# Mutating an antibody Fv against a DUF302 domain-containing protein

The target is a DUF302 domain-containing protein from Chloroflexota.

Target sequence: MSDSTVELRTLLHLPVESALQQVRAALHAEGFIIVADVDVQALLRQQLATQFYPYWLLGVCDGDLMYRMLEVDPRLGLYLPHTVVVHDTGEGIEVHIQDPGIVLTPAAPPELVAAVEAARARFGRVIAALGAVPT

Starting Fv, numbered sequentially along each chain: VH: EVQLVESGGGLVQPGGSLRLSCAASGYTYSYYLINWVRQAPGKGLEWMGWIVTYDGETIYADSVKGRFTFSLDTSKSTAYLQMNSLRAEDTAVYYCARRHPPVAKMYWGQGTLVTVSS VL: DIQMTQSPSSLSASVGDRVTITCKASQNVYKSLAWYQQKPGKAPKALIYSADKLQSGVPYRFSGSGSGTDFTLTISSLQPEDFATYYCQQVFKEIYTFGQGTKVEIK

Predicted starting complex, target first:
Amino acid sequence: MSDSTVELRTLLHLPVESALQQVRAALHAEGFIIVADVDVQALLRQQLATQFYPYWLLGVCDGDLMYRMLEVDPRLGLYLPHTVVVHDTGEGIEVHIQDPGIVLTPAAPPELVAAVEAARARFGRVIAALGAVPT
Amino acid sequence: EVQLVESGGGLVQPGGSLRLSCAASGYTYSYYLINWVRQAPGKGLEWMGWIVTYDGETIYADSVKGRFTFSLDTSKSTAYLQMNSLRAEDTAVYYCARRHPPVAKMYWGQGTLVTVSS
Amino acid sequence: DIQMTQSPSSLSASVGDRVTITCKASQNVYKSLAWYQQKPGKAPKALIYSADKLQSGVPYRFSGSGSGTDFTLTISSLQPEDFATYYCQQVFKEIYTFGQGTKVEIK
């Protein structure tokens, strides 16, 4: 299991639309771009006629990181783009970022390990920036 | 612990109107459905509809559509049920209940009695 | 609308009996089902949420099971305070529906 001392989730106390705006800004500040945006509440209402709660899936990437991962192993595309979940838990808006370490095996080359650890640090800074936002 | 308190019940004549209140504690920015449920004497539970705390979107059961209206005052954390053109068959205990989907967990108030009779 | 059918409509049982009440949905409701207990003159009390999760403060003799269309509430050893009417409710679709109720009476 990869090192999980970096925090990859936080809870925000503001409206979900404001939380999404801040998540996008924090991701952009760390050089990530959002390539997918899925409104799960709307999707489930359309597909199942059920009233879900505010739940978004964001697909995020960085070109350099993506290239370095796929150069090592093209099958790592199964773990891209990186997922960020933003959802209303009833206690606040939780933001949770996929741990990029899920791609690591004991045989992973050192350069992939280094790239993953750098990504984890960048995601940790995204979470930290969100935790500093006043409600 | 979530607390919901209904109020505003009483005796009203057929054709009259009445507004019920559901005061809730503990919600601010969170997404909730405030449900209204009634139970006529000796009968089962009847779901009447819900209102979303975020934006006031509503769904009504067919039995109450057109005569009853849900609304919110978010500054007071209170939901309202406006009942118009009341009939004897609207005599019931009225409950409010709060839910955060998808978990099928609801927090109920104690109910308020509405009696519609001459 | 989803129809919720409880069985039986009523039953008589003795203290210590195992009691089973079923609830059948006309369509898939996944695990979006709750069980309530109601005594005369009182508000419904939540027992089970999300089909099989015990509400806080509810005795362990109560349990729920099922998914999809077929659900069961079980009281493993009936106690004197368990004589009440029990309702299931689906909350999956936008229009919620209750079962008609099951009255549990002392034998």
């Amino acid at each position: 299991m990869s090192d999980s001392t970096v925090e990859l989730r936080t809870l925000l106390h503001l409206p979900v639309e404001s939380a999404l705006q801040q998540v996008r800004a924090a991701l952009h500040a760390e050089g990530f771009i959002i390539v997918a945006d899925v409104d799960v509440q709307a999707l489930l209402r359309q597909q199942l006629a059920t009233q879900f709660y505010p739940y978004w899936l964001l697909g995020v990437c960085d070109g350099d990181l993506m290239y370095r991962m796929l150069e090592v192993d093209p099958r790592l595309g199964l773990y891209l783009p990186h997922t960020v979940v933003v959802h209303d838990t009833g206690e606040g808006i939780e933001v949770h970022i996929q741990d990029p370490g899920i791609v690591l095996t004991p045989a992973a080359p050192p350069e992939l390990v280094a790239a993953v650890e750098a990504a984890r640090a960048r995601f940790g800074r995204v979470i930290a920036a969100l935790g500093a936002v006043p409600t | 612990e979530v607390q919901l308190v209904e109020s505003g019940g009483g005796l009203v004549q057929p054709g009259g109107s009445l507004r019920l209140s559901c005061a809730a504690s503990g919600y601010t920015y969170s997404y909730y459905l405030i449900n209204w449920v009634r139970q006529a004497p000796g009968k089962g539970l009847e779901w009447m509809g819900w209102i979303v705390t975020y934006d006031g979107e509503t769904i009504y059961a067919d039995s109450v559509k057109g005569r009853f209206t849900f609304s919110l005052d978010t500054s007071k954390s209170t939901a309202y049920l406006q009942m118009n053109s009341l009939r004897a068959e609207d005599t019931a205990v009225y409950y409010c209940a709060r839910r955060h989907p998808p978990v099928a967990k609801m927090y109920w108030g104690q109910g308020t009695l509405v009696t519609v009779s001459s | 609308d989803i129809q919720m059918t409880q069985s039986p409509s009523s039953l008589s049982a003795s203290v210590g009996d195992r009691v089973t009440i079923t609830c059948k949905a006309s369509q898939n409701v996944y695990k979006s089902l709750a069980w309530y207990q109601q005594k005369p003159g009182k508000a419904p009390k939540a027992l089970i949420y999300s089909a099989d999760k015990l509400q806080s403060g509810v005795p362990y003799r109560f349990s729920g099971s099922g998914s999809g269309t077929d659900f069961t509430l079980t009281i493993s050893s009936l106690q004197p305070e368990d004589f009440a009417t029990y309702y299931c409710q689906q909350v999956f679709k936008e229009i919620y529906t209750f079962g008609q109720g099951t009255k549990v009476e002392i034998k």

All structures and changes in binding described here are predictions, not measurements.

## Heavy-chain S30R

Heavy-chain S30R, in CDR-H1, leaves predicted binding about the same, and the starting design stays. Serine rests against target loop residue G90 and hydrogen-bonds to its backbone. Arginine keeps the bond, loses the packing and forms no salt bridge, so its length and charge appear to go unused.

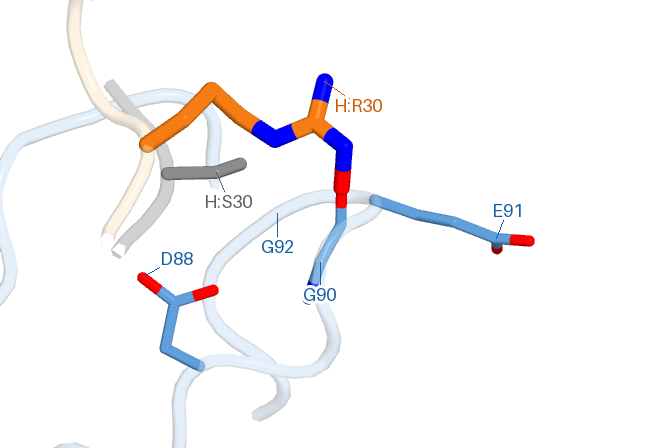
Heavy-chain S30R, with the old side chain gray, the new one orange, and target D88, G90, E91 and G92 blue. In every panel, a dashed line is a polar contact in that particular model; only those that persist from model to model count as bonds in the text.

## Heavy-chain S30D with light-chain F92P, K93T and E94L

Heavy-chain S30D with light-chain F92P, K93T and E94L is strongly disfavored by the calculation. The original CDR-L3 residues hold target L48 through T50, and light-chain E94 forms a salt bridge with target R45. The variant has no reliable bound structure, so explanations are tentative. Leucine cannot form that bridge, and proline removes an aromatic ring while constraining the backbone.

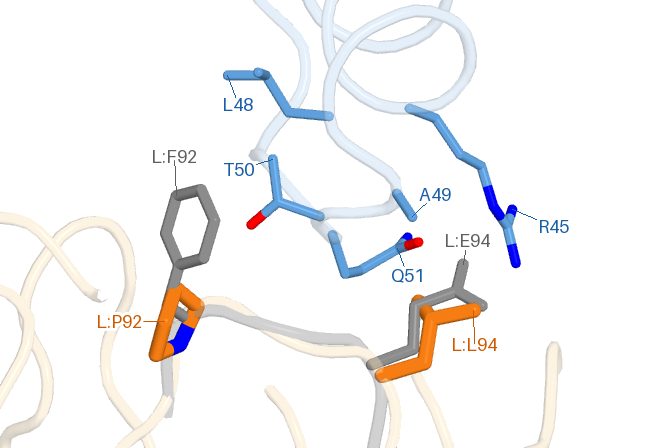
Light-chain E94L and F92P overlaid on the earlier pose, beside target R45 and L48 through Q51.

## Heavy-chain H100M

The predicted effect of heavy-chain H100M, in CDR-H3, is neutral, and it is not kept. Like histidine, methionine lies against target Y53, D88, T89 and G90, but it lacks the hydrogen bond to the D88 backbone. The preserved packing and a new bond from heavy-chain S30 to target D88 may compensate.

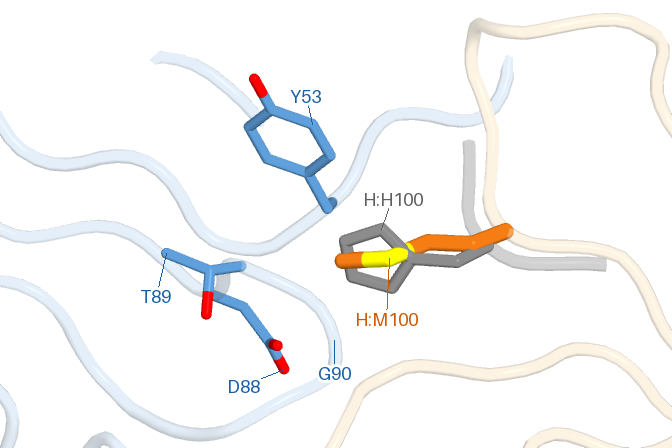
Heavy-chain H100M among target Y53, D88, T89 and G90.

## Heavy-chain H100R and P101I

With heavy-chain H100R and P101I, the Fv is predicted to bind worse. Isoleucine retains proline's contacts with target Q51 and F52, but arginine touches only target G90, and heavy-chain Y32 loses its hold on that glycine. Removing a rigid proline may change how CDR-H3 presents the neighboring side chain, although this variant alone cannot separate the two mutations.

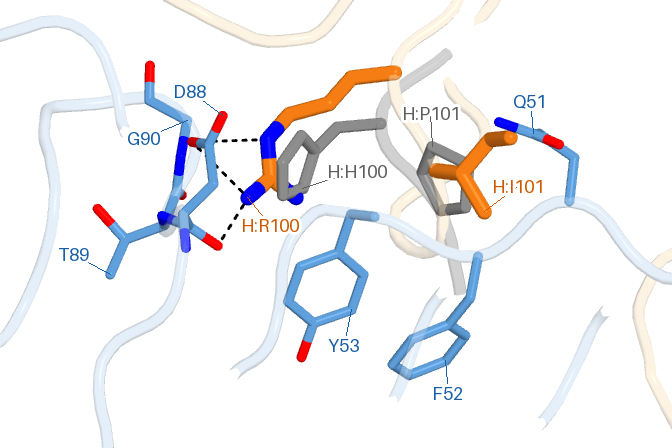
Heavy-chain H100R and P101I beside target Q51 through Y53 and D88 through G90.

## Heavy-chain L33S and V52F

Heavy-chain L33S and V52F are expected to reduce affinity greatly. The CDR-H1 leucine originally leans on target Q51, while the CDR-H2 valine makes no consistent target contact. The mutated Fv cannot be placed with confidence. Lost packing from the smaller serine and crowding from phenylalanine are both plausible causes.

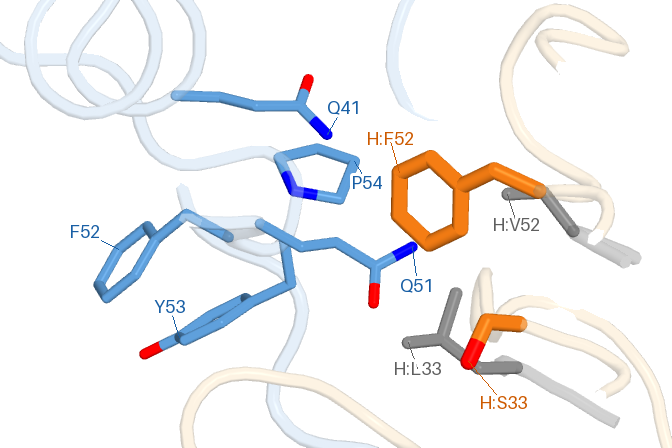
Heavy-chain V52F and L33S with target Q41 and Q51 through P54.

## Heavy-chain Y29F

Heavy-chain Y29F has a strongly negative predicted effect. The CDR-H1 tyrosine lies along target loop residues H13, L14 and P15, and its replacement yields no dependable pose. Phenylalanine lacks only the hydroxyl, which makes no modelled hydrogen bond to the target, so the contacts do not explain the loss.

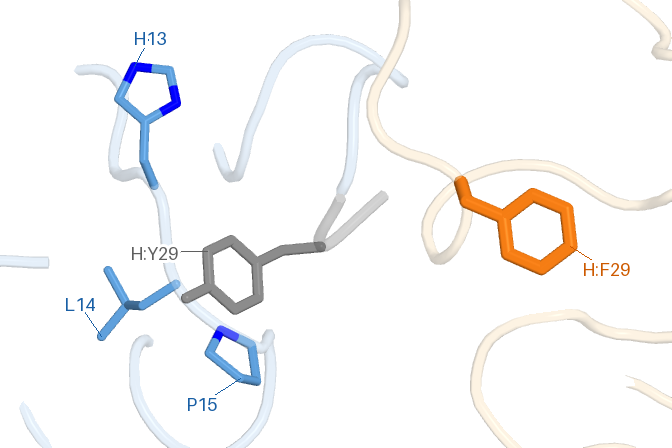
Heavy-chain Y29F overlaid on the earlier pose, beside target H13, L14 and P15.

## Heavy-chain H100R

On its own, heavy-chain H100R is expected to enhance affinity greatly, and this variant becomes the best design so far. Arginine preserves histidine's packing against target Y53, D88, T89 and G90 and its bond to the D88 backbone. It also adds a salt bridge with D88, the likely source of the gain. Methionine covers the same surface but offers no positive charge.

The earlier H100R variant differs only by heavy-chain P101I, which suggests that the proline helps position the arginine.

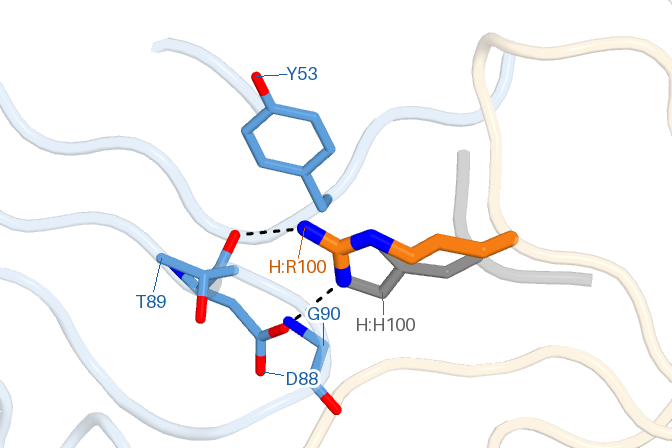
Heavy-chain H100R among target Y53, D88, T89 and G90.

## Heavy-chain Y29F, V52S, V103I and M106W

The calculation strongly disfavors adding heavy-chain Y29F, V52S, V103I and M106W. Phenylalanine keeps the contacts with target L14 and P15 and adds H13, while the other positions have no stable target contact before or after. The interface offers no clear explanation. A disturbance within the Fv, perhaps from the bulky tryptophan in CDR-H3, is possible.

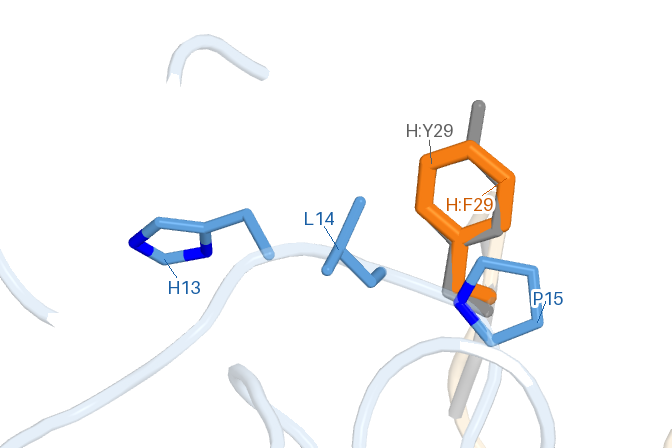
Heavy-chain Y29F beside target H13, L14 and P15.

## Heavy-chain S30M and P102D

The variant with heavy-chain S30M and P102D is predicted to bind worse. Methionine extends to target G92 and I93 but gives up serine's hydrogen bond to G90. In CDR-H3, proline sits against target F52 and Y53, whereas aspartate keeps only Y53. Heavy-chain Y31 also parts from target F52. A carboxylate probably suits this aromatic patch poorly, though either mutation could be responsible.

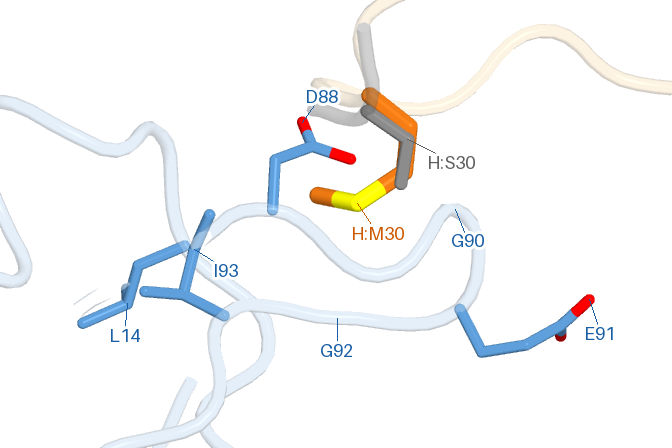
Heavy-chain S30M with target L14, D88 and G90 through I93.

## Heavy-chain V52T, R99N, R100H and V103P

Heavy-chain V52T, R99N, R100H and V103P are expected to reduce affinity sharply. Of these positions, only 100 consistently touches the target. Histidine covers the same residues as arginine and hydrogen-bonds to target D88 and the G90 backbone, but the salt bridge is gone. This fits a preference for positive charge, although the other mutations may contribute by reshaping the loops.

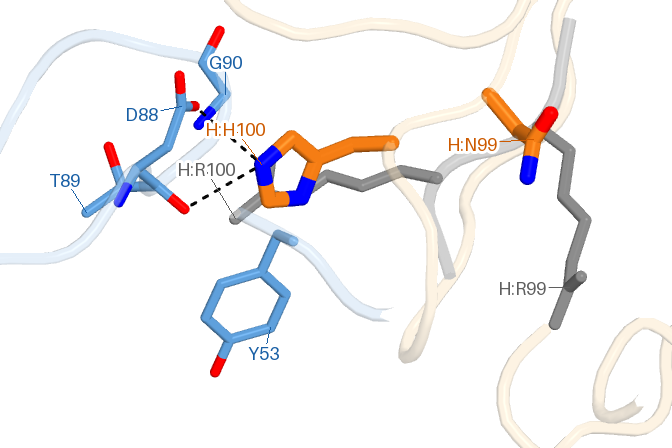
Heavy-chain R100H and R99N with target Y53, D88, T89 and G90.

## Heavy-chain S30Y and W50N

Heavy-chain S30Y and W50N are favored by the calculation and join H100R in the best design so far. Where serine meets only target G90, tyrosine spreads across D88 and G90 through I93, and it trades the G90 backbone bond for one to L14. The target's glycines leave backbone exposed, which plausibly suits a flat ring.

In CDR-H2, asparagine replaces tryptophan's packing against target Q51 with a hydrogen bond, a natural pairing of two amides. Light-chain E94 also gains contacts with target R45 and A49. Neither mutation can be credited separately.

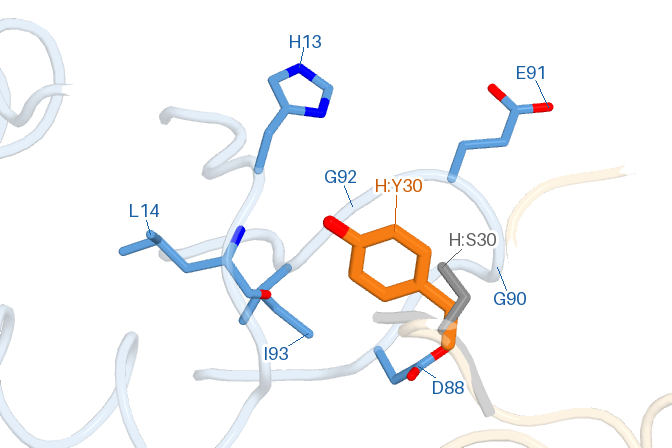
Heavy-chain S30Y with target H13, L14, D88 and G90 through I93.

## Heavy-chain Y30S, N50W and A104P with light-chain Y30L

The predicted effect of heavy-chain Y30S, N50W and A104P with light-chain Y30L is negative. The two reversions shrink the broad loop contact back to target G90 and remove asparagine's bond to target Q51. Light-chain Y30L loses a marginal contact with target L48, and heavy-chain position 104 stays off the interface. Undoing the previous gain is the simplest reading, although the other mutations are not isolated.

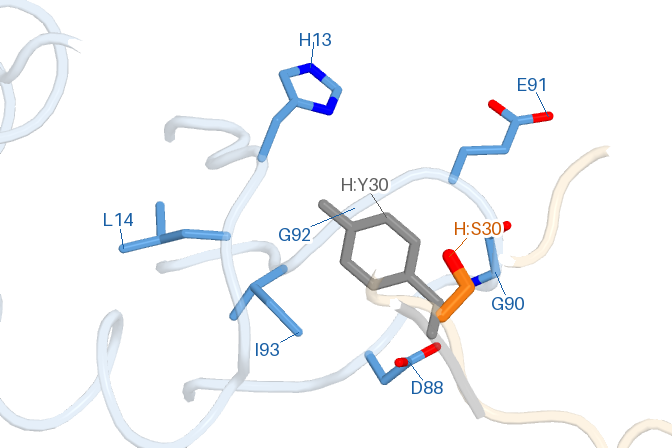
Heavy-chain Y30S with target H13, L14, D88 and G90 through I93.

## Heavy-chain Y29I and Y30P

Carrying heavy-chain Y29I and Y30P, the Fv is predicted to bind much worse. Isoleucine only grazes target L14 and D88, where tyrosine lies against L14 and P15. Proline retains just target G90, and heavy-chain Y32 loses both its packing and its hydrogen bond there. Two aromatic surfaces disappear, and proline may also distort CDR-H1.

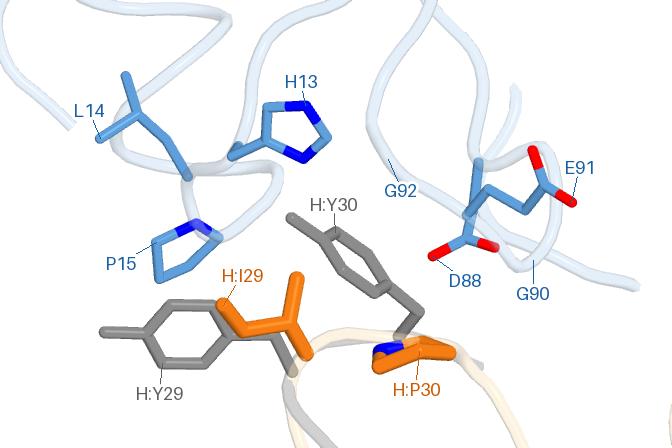
Heavy-chain Y30P and Y29I with target H13 through P15, D88 and G90 through G92.

## Heavy-chain Y29F, Y30S and R99H with light-chain S32G

Heavy-chain Y29F, Y30S and R99H with light-chain S32G are disfavored by the calculation. Phenylalanine preserves the packing against target L14 and P15, and neither heavy-chain 99 nor light-chain 32 steadily engages the target. The visible loss is at heavy-chain 30, where serine reaches only target G90. That makes the missing ring a likely but unproven cause.

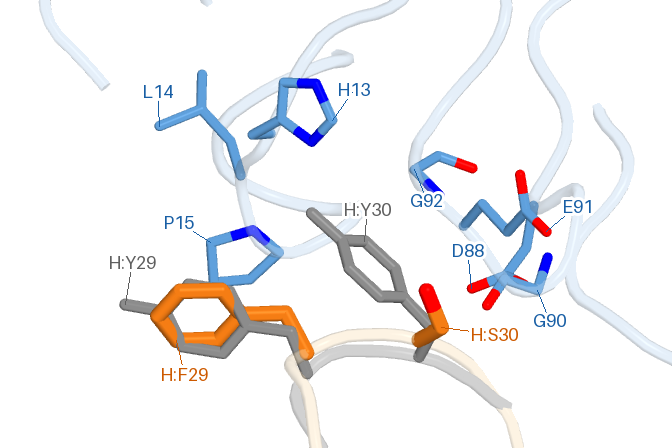
Heavy-chain Y30S and Y29F with target H13 through P15, D88 and G90 through G92.

## Heavy-chain Y29F, Y30S, N50W and V52N

Heavy-chain Y29F, Y30S, N50W and V52N have a large negative predicted effect. The Fv shifts: heavy-chain 29 and 30 disengage, and heavy-chain Y31 leaves target F52, Y53 and P54. Tryptophan touches target Q51 without asparagine's hydrogen bond, while heavy-chain 52 still has no stable contact. The loss of so much CDR-H1 packing probably explains the result, but cannot be traced to one mutation.

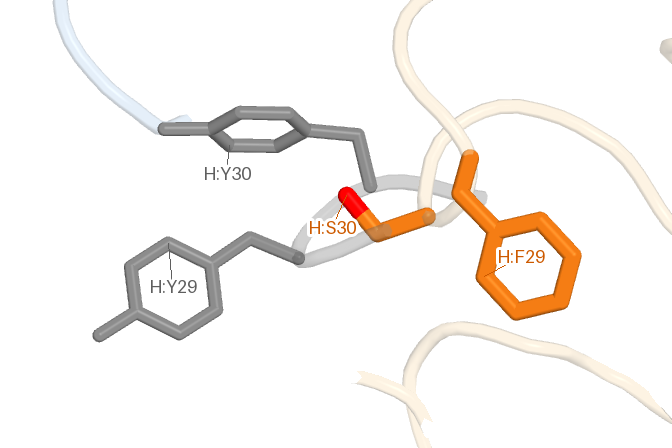
Heavy-chain Y30S and Y29F, with the old binder overlaid on the new pose and no target residue near enough to draw.

## Heavy-chain Y29F, V52N and Y54N with light-chain Y96N

The variant with heavy-chain Y29F, V52N and Y54N and light-chain Y96N is predicted to bind better, and all four mutations are kept. Phenylalanine maintains the contacts with target L14 and P15. Heavy-chain N54 only brushes target V16 and P54, where tyrosine packs. Heavy-chain N52 remains off the interface, and light-chain Y96N removes a faint contact with target Q51.

Elsewhere, heavy-chain P101 gains packing with target F52 and light-chain E94 with target Q51, while losses include the bond from heavy-chain Y30 to target L14. These exchanges do not clearly explain the gain. The effect of heavy-chain Y29F, strongly disfavored alone in the starting design, seems to depend on context.

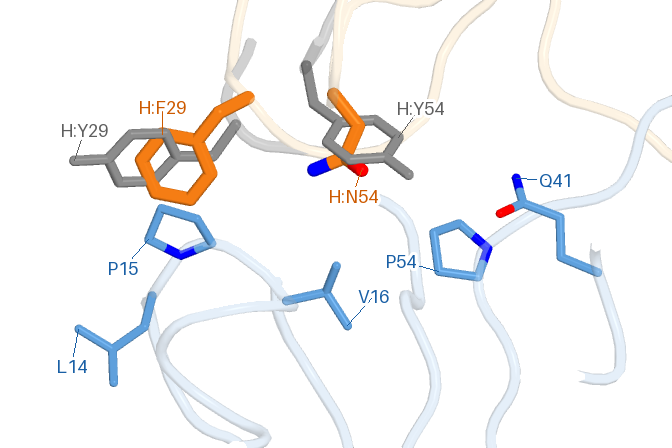
Heavy-chain Y29F and Y54N with target L14, P15, V16, Q41 and P54.

## The resulting design

The best design overall carries heavy-chain Y29F, S30Y, W50N, V52N, Y54N and H100R with light-chain Y96N. It is predicted to bind much better than the starting Fv, and its interface is modelled with confidence.

Final sequence: VH: EVQLVESGGGLVQPGGSLRLSCAASGYTFYYYLINWVRQAPGKGLEWMGNINTNDGETIYADSVKGRFTFSLDTSKSTAYLQMNSLRAEDTAVYYCARRRPPVAKMYWGQGTLVTVSS VL: DIQMTQSPSSLSASVGDRVTITCKASQNVYKSLAWYQQKPGKAPKALIYSADKLQSGVPYRFSGSGSGTDFTLTISSLQPEDFATYYCQQVFKEINTFGQGTKVEIK

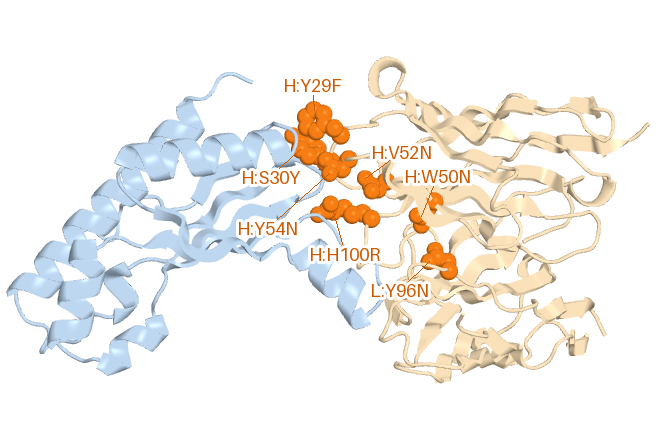
The whole final complex, with the target pale blue, the binder pale orange and side chains that differ from the start as orange spheres.

## What the predictions favor

The clearest preference is for arginine at heavy-chain 100, long enough to pack against target Y53, T89 and G90 and charged to pair with D88. Beside it, the predictions favor prolines at heavy-chain 101 and 102, against target Q51 through Y53.

In CDR-H1 they favor an aromatic run. Heavy-chain 29 covers target L14 and P15, heavy-chain Y30 and Y32 meet the loop around target G90, and heavy-chain Y31 covers target F52 through P54. Target Q51 takes packing from heavy-chain L33 and a hydrogen bond from heavy-chain N50, whose benefit is seen only together with Y30. The best design also keeps acidic heavy-chain E57 and light-chain E94 at target R45, and light-chain F92 and K93 along target L48 through T50, though none is tested alone.

The predictions argue against isoleucine at heavy-chain 101 and against assuming that heavy-chain Y29F is harmless. With less certainty, because the mutations come in groups, they also disfavor stripping rings from CDR-H1, placing an acid against target F52 and Y53, shrinking heavy-chain 33 while enlarging 52, and replacing light-chain 92 through 94.